# A minibinder against a bacterial cupin domain-containing protein

Target cupin sequence: MEKDLTLPDIILKAEDIEWIPFSLPGWTGTTTAAFPNMNITKAPFIAMAKLAPDAFIQKHYHNIAIESVYVVEGELINNGETLKAGSFLVHGTGVAHGPHTTKTGCTLMFIQYPGVTVEDSVLVE

Starting binder sequence: SEEESSLAIYALILRLRNGESSIEEIIEEAAELAEYFADEARRHGDSSRAYARFLRRLARRLRRQ

Folding the sequences together gives this model.
């Protein structure tokens, strides 16, 4: 709290967001990701992903995180259900979700709380 | 591979956020990893260049905090 009061707000213009090719276990196809608040440690973790039409994210759950997902652009197919831009999902800790695909590509924003580790995501057959 | 590069970057970000490494350690590791990817980009190309730029910007951002 005290440190936040002494720092200016962080504003990241669209052109300043760094997108990198990105893949985790259980991901295939073409995906890029950005991490706009990676250096802001007292806020929920935010990741953004752009999924190409060939992208696939395997069904999984989280041991710690409650994960929100917002469909920024395009459409997400979650476990066979099509969710257009503007759709919002919340996955409770331990609740399996996915697989995730897209017909035409999509941009997603992920918000995870209270914490994330590399091992937090557990793949489901 | 892309998965290996992604995991290295992701782990670095998460160590920063979880307080598992000091800010200074993260800056040093980001700079070293960026040099690795810059060298790879000179030999192999595009994806490594994106990783190098990303890590250099992370280090720069942390130094300004």
């Amino acid at each position: 709290m005290e440190k936040d009061l002494t720092l200016p707000d962080i504003i990241l213009k669209a052109e300043d967001i760094e997108w990198i090719p990105f893949s985790l276990p259980g991901w295939t196809g073409t995906t890029t990701a950005a991490f706009p608040n990676m250096n802001i440690t007292k806020a929920p973790f935010i990741a953004m992903a752009k999924l190409a039409p060939d992208a696939f994210i395997q069904k999984h759950y989280h041991n710690i995180a409650i994960e929100s997902v917002y469909v920024v652009e395009g459409e997400l197919i979650n476990n066979g259900e099509t969710l257009k831009a503007g759709s919002f999902l919340v996955h409770g800790t331990g609740v399996a979700h996915g697989p995730h695909t897209t017909k035409t590509g999509c941009t997603l924003m992920f918000i995870q709380y209270p914490g994330v580790t590399v091992e937090d995501s557990v793949l489901v057959e | 591979s892309e998965e290996e590069s992604s995991l290295a970057i992701y782990a670095l970000i998460l160590r920063l956020r979880n307080g598992e490494s000091s800010i200074e350690e993260i800056i040093e590791e980001a700079a070293e990893l960026a040099e690795y990817f810059a060298d790879e980009a000179r030999r192999h190309g595009d994806s490594s260049r994106a990783y190098a730029r990303f890590l250099r910007r992370l280090a720069r951002r942390l130094r300004r905090q």

The site consisted mostly of target loops, with a hydrophobic patch formed by I20, F22, L24, F35, M38, F45 and V118. The 65-residue binder met it with helices 1 and 3. All structures and outcomes here were computed, and none was measured experimentally.

Each variant was built on the best design so far, the reference, and compared with it. Mutated positions belong to the binder, and the residues they touch belong to the target.

## The central patch and its rim

The first variant combined R to Y at position 17, A to G at 50 and F to E at 54. R17 had hydrogen-bonded to the target backbone at N37, I40 and A43, A50 had grazed I20 and P21, and F54 had covered E18, I20, F35 and M38. Owing to these mutations, the predicted complex weakened greatly. Y17 found alternative backbone bonds, but E54 left F35 and M38 and sat near target E18, probably trading hydrophobic packing for repulsion.

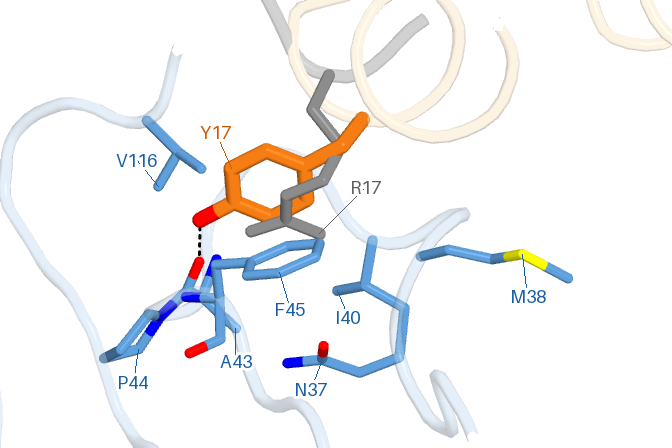
R to Y at position 17 near target N37, I40 and A43, with the old side chain gray, the new one orange and the target blue. Only one of the repeated predictions is pictured each time, with dashes for its possible hydrogen bonds; the discussion ignores those that don't recur across predictions.

Next came Y to R at position 10 and R to V at 57. Y10 had nestled among target F22, L24, F35, F45 and V118, while R57 had paired with E18. Following these changes, predicted binding was severely impaired. No reliable pose emerged, plausibly because that greasy pocket could not accommodate a charge.

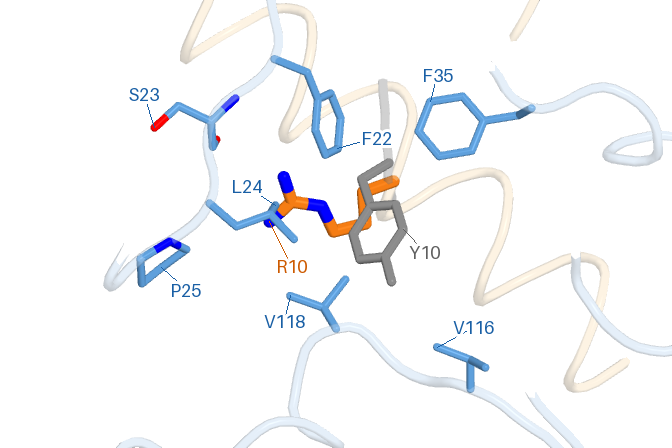
Y to R at position 10, overlaid on the reference pose near target F22, F35 and V118.

E to V at position 2 and L to Y at 16 replaced residues touching target P21 and S23, and N39 and T41, respectively. The prediction placed this pair above the starting design, and it became the reference. V2 lay against P21 and F22, and Y16 kept the leucine's partners. Valine may suit that nonpolar rim, though either mutation could have been responsible.

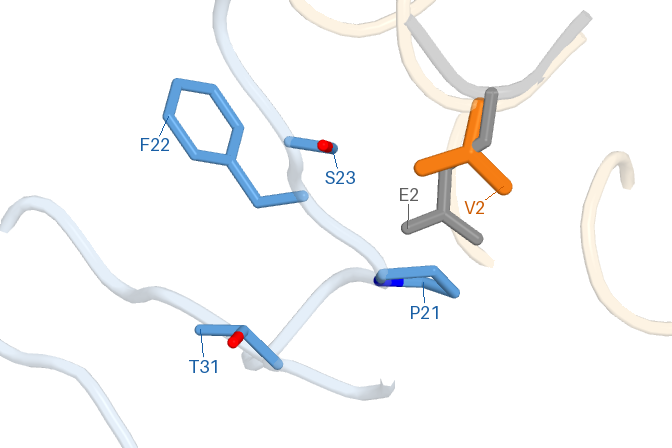
E to V at position 2 beside target P21, F22 and S23.

## The target's exposed backbone

S to L at position 6 came with Y to A at 51 and R to H at 53. S6 and Y51 had bonded to the target backbone at S23 and P21, respectively, and R53 had paired with E18. With these mutations, the modelled complex became far weaker and had no dependable pose. Neither leucine nor alanine can supply those side-chain hydrogen bonds, which may explain it.

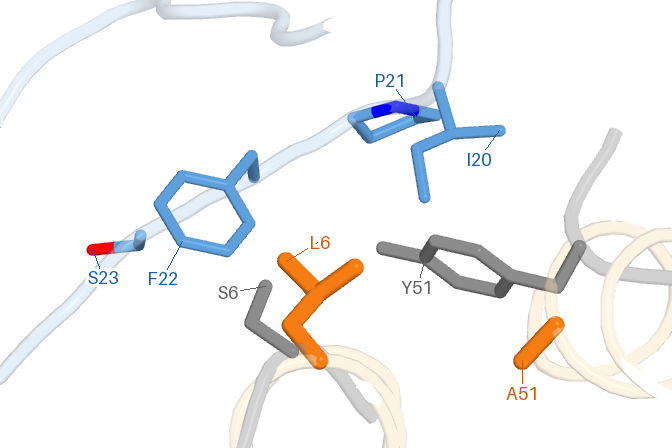
S to L at position 6 and Y to A at 51 along target I20 to S23.

Another variant carried Y to V at position 10, I to Y at 13 and R to F at 17. Y10 had filled its pocket, I13 had touched target F35 and M38, and R17 had held the loop backbone. Predicted binding fell sharply. V10 reached only F22, Y13 bonded to N37, and F17 packed without hydrogen bonds, suggesting both an underfilled pocket and a loosened loop.

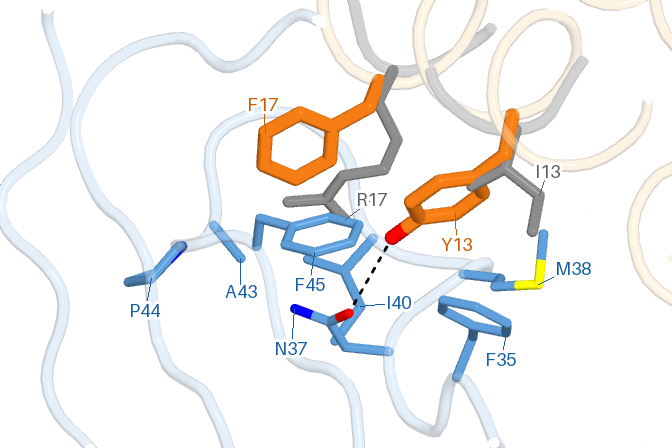
R to F at position 17 and I to Y at 13 near target N37, M38 and F45.

A to H at position 50 and L to A at 62 altered a glancing contact with target W19 to P21 and a contact with N39. The computed ranking put this variant below the reference. H50 reached P21, but A62 lost N39, as did binder Q65, so a looser end of helix 3 may have contributed.

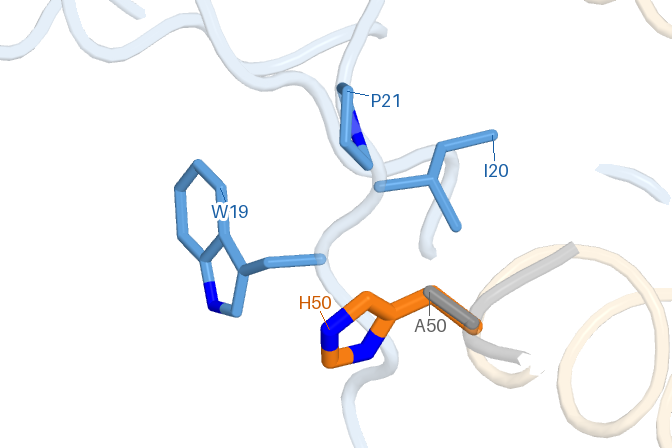
A to H at position 50 beside target W19, I20 and P21.

## The aromatic pocket and its neighbors

E to M at position 3 replaced a residue resting on target L24 and P25, while Y to L at 10 changed the pocket's occupant. The predicted complex held about as well as before, and the reference stayed. M3 added S23, and L10 kept every pocket partner except F35, suggesting that a sizeable aliphatic group could serve there.

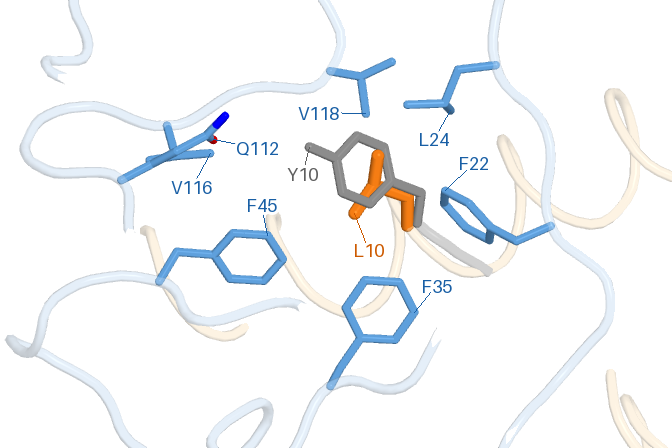
Y to L at position 10 among target F22, L24, F35 and F45.

Y to M at position 10, again in the pocket, accompanied A to V at 50, near target P21, and L to F at 58, on M38. Following these mutations, predicted binding was essentially unchanged, and none was kept. M10 retained all three target phenylalanines, V50 touched P21, and F58 added N39. The tyrosine hydroxyl appeared dispensable.

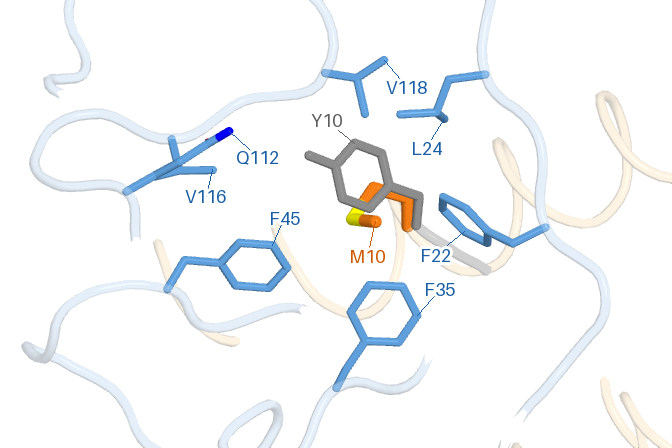
Y to M at position 10 among target F22, F35, F45 and V118.

Then came L to E at position 14 and L to V at 62. L14 had lain against target F45 and V116 to V118, and L62 against N39. The prediction ranked the pair far below the reference. E14 bonded to T117 but lost F45 and V118 and approached E119, while V62 hardly reached N39. Lost packing and charge repulsion were likely causes.

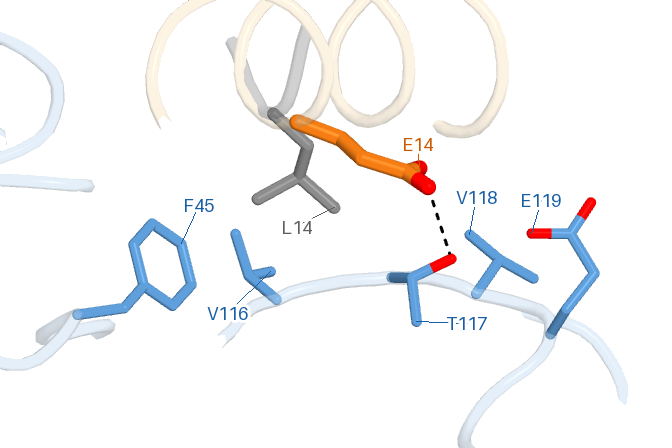
L to E at position 14 near target F45, T117 and E119.

F to Y at position 54 and Q to G at 65 changed the ring covering target F35 and M38 and a hydrogen-bond partner of N39. Owing to this pair, the modelled complex weakened markedly. Y54 kept only E18 and I20, and G65 made no lasting contact. The added hydroxyl may have pushed the ring off the hydrophobic patch, although its effect was not isolated.

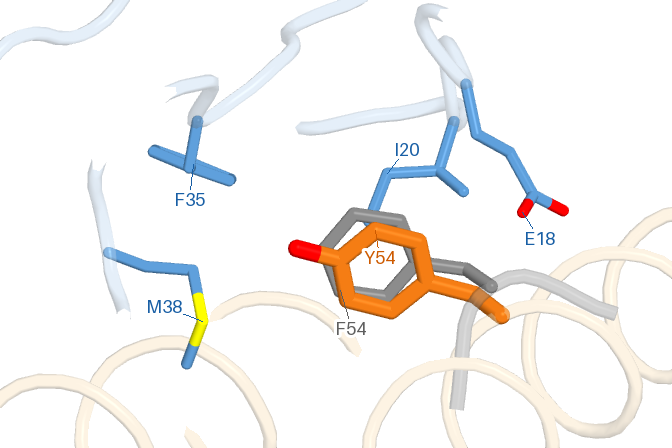
F to Y at position 54 near target E18, I20, F35 and M38.

E to W at position 3, L to F at 14 and L to R at 58 affected contacts with target L24 and P25, F45 and V116 to V118, and M38, respectively. Predicted binding was much poorer afterward. W3 only brushed S23, F14 lost V118, and R58 bonded to the F35 backbone. Binder N18 also lost its bond to target V116, perhaps displaced by the bulkier F14.

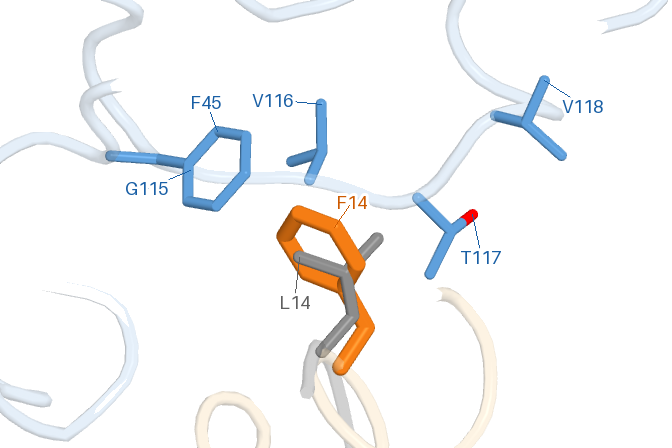
L to F at position 14 beside target F45 and G115 to V118.

## The edges of the site

E to M at position 3 returned, with R to A at 57 and R to A at 64. E3 had touched target L24 and P25, R57 had held E18 and the D16 backbone, and R64 had lacked a steady partner. The calculation placed this variant above the reference, which it replaced. M3 added S23, A57 scarcely reached E18, and A64 remained free. These contacts did not readily explain the gain, especially as M3 had already appeared in a neutral variant.

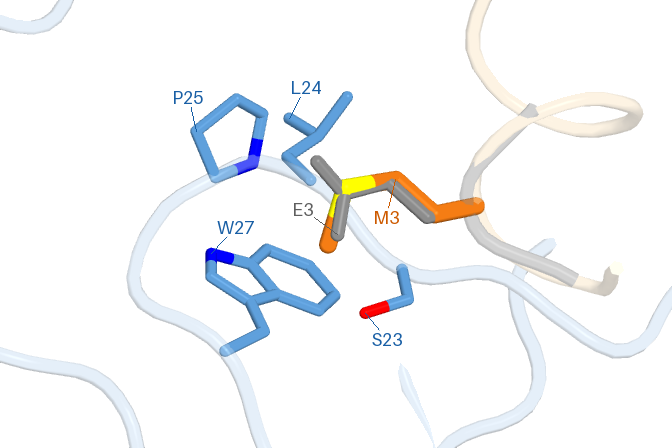
E to M at position 3 beside target S23, L24 and P25.

L to R at position 14, A to L at 50 and Q to Y at 65 changed residues facing target F45 and V116 to V118, P21, and N39, respectively. Together they weakened the predicted complex. R14 formed a salt bridge with E119, L50 touched P21, and Y65 moved to target P8 and I10. The new ion pair apparently did not make up for the lost contacts.

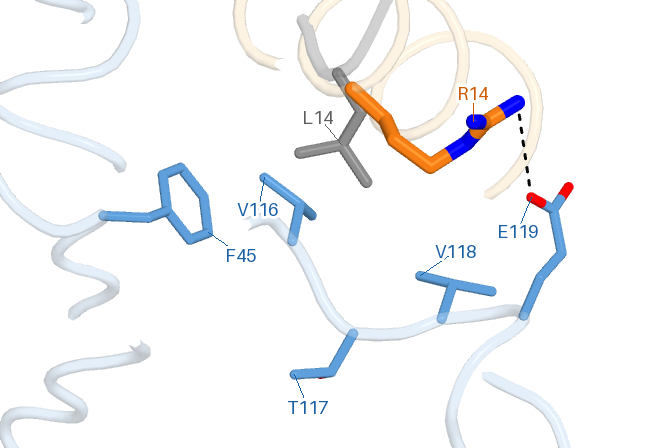
L to R at position 14 near target F45, V116 and E119.

## The surface around target F35 and M38

I to E at position 13 and R to K at 53 replaced a contact with target F35 and M38 and a salt bridge to E18. Following these mutations, predicted binding dropped steeply. E13 kept only M38, and K53 touched E18 without bridging it. Burying a carboxylate on this nonpolar surface was probably costly.

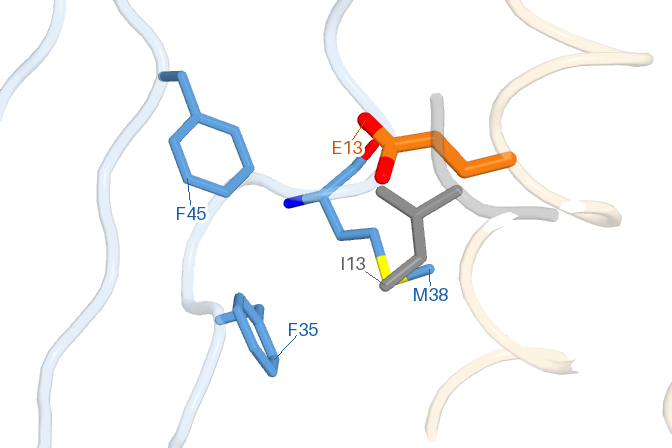
I to E at position 13 near target F35, M38 and F45.

Y to V at position 10, Y to V at 51 and F to Q at 54 removed rings from the pocket, target I20 and P21, and the F35 surface. The prediction put this variant far below the reference. V10 kept just F22 and F35, V51 just I20, and Q54 just M38, presumably too little packing overall.

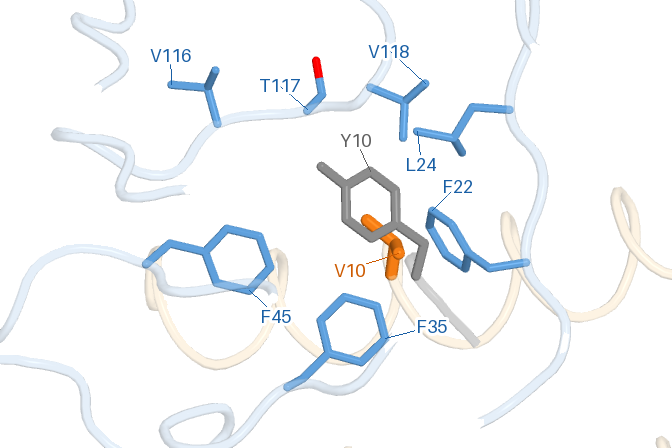
Y to V at position 10 among target F22, F35, F45 and V118.

I to F at position 13 and L to P at 14, both on the hydrophobic patch, came with R to Q at 61. R61 had touched target L12 and M38 and bonded to N39 and the P36 backbone. With these changes, the computed complex weakened drastically. The binder could not be placed reliably, possibly because proline disrupted helix 1.

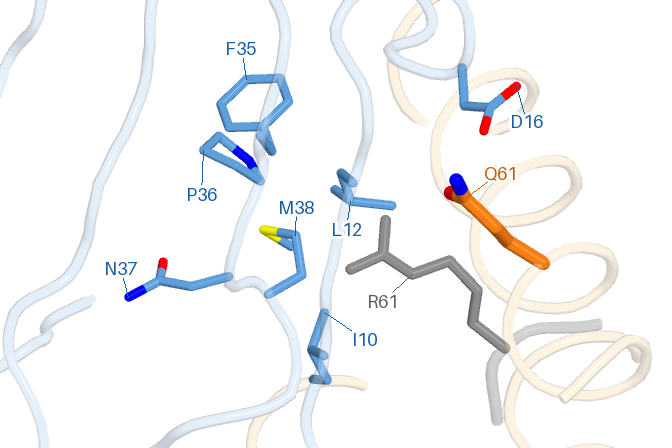
R to Q at position 61 near target L12, P36 and M38.

I to Q at position 9 and R to V at 61 altered a contact with target I20 and the same arginine network. Following this pair, predicted binding was greatly impaired. Q9 only skimmed I20, and V61 merely touched N39, so lost packing and lost hydrogen bonds may both have mattered.

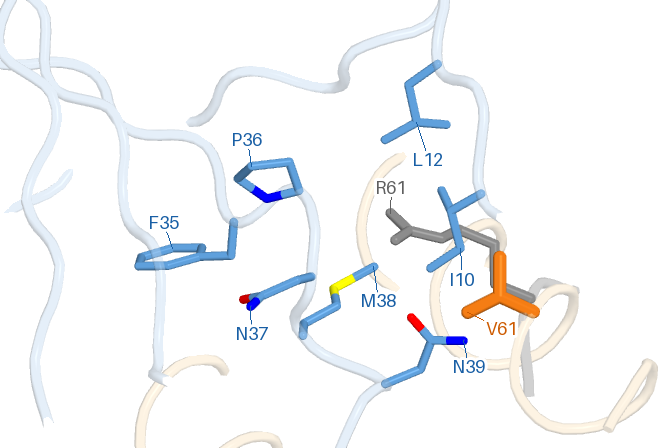
R to V at position 61 near target P36, M38 and N39.

S to D at position 6, R to P at 17 and L to I at 62 replaced the partners of target S23, the backbone at N37, I40 and A43, and N39, respectively. The calculation ranked the variant far below the reference and gave no trustworthy pose. Proline likely distorted the helix as well as removing arginine's bonds.

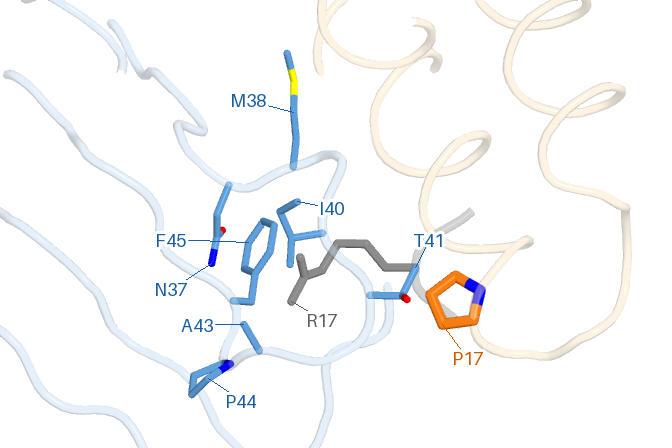
R to P at position 17, overlaid on the reference pose near target N37, I40 and A43.

## The whole interface

The best predicted design carried V2, M3, Y16, A57 and A64.

Its sequence: SVMESSLAIYALILRYRNGESSIEEIIEEAAELAEYFADEARRHGDSSRAYARFLRALARRLRAQ

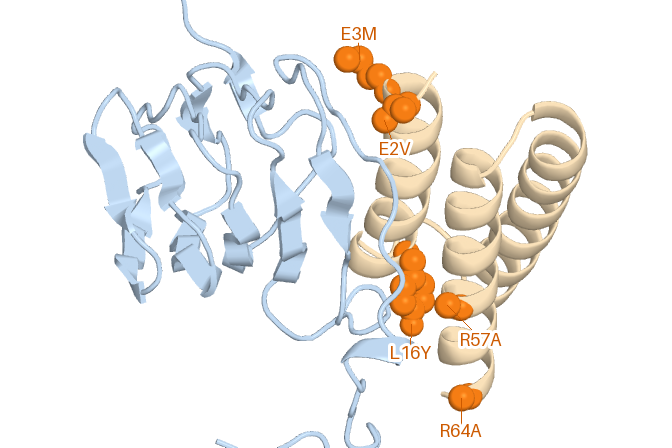
The final complex, with the target pale blue, the binder pale orange and the changed side chains as orange spheres.

The predictions favored a hydrophobic center on the binder: Y10, with leucine or methionine tolerated, aliphatic I9, I13 and L14, and F54. Around it they favored side chains that hydrogen-bond to the target backbone, namely S6, R17, Y51 and R61, with N18 making a similar but untested contact. Because mutations came in groups, these assignments remain inferences.

Binder positions 2, 3, 16, 57 and 64 had room for change, and the salt bridge from 57 was expendable. The predictions argued against charges at 10, 13, 14 or 54, a residue as small as valine at 10, proline within helix 1, and giving up the bonds to the target's exposed backbone.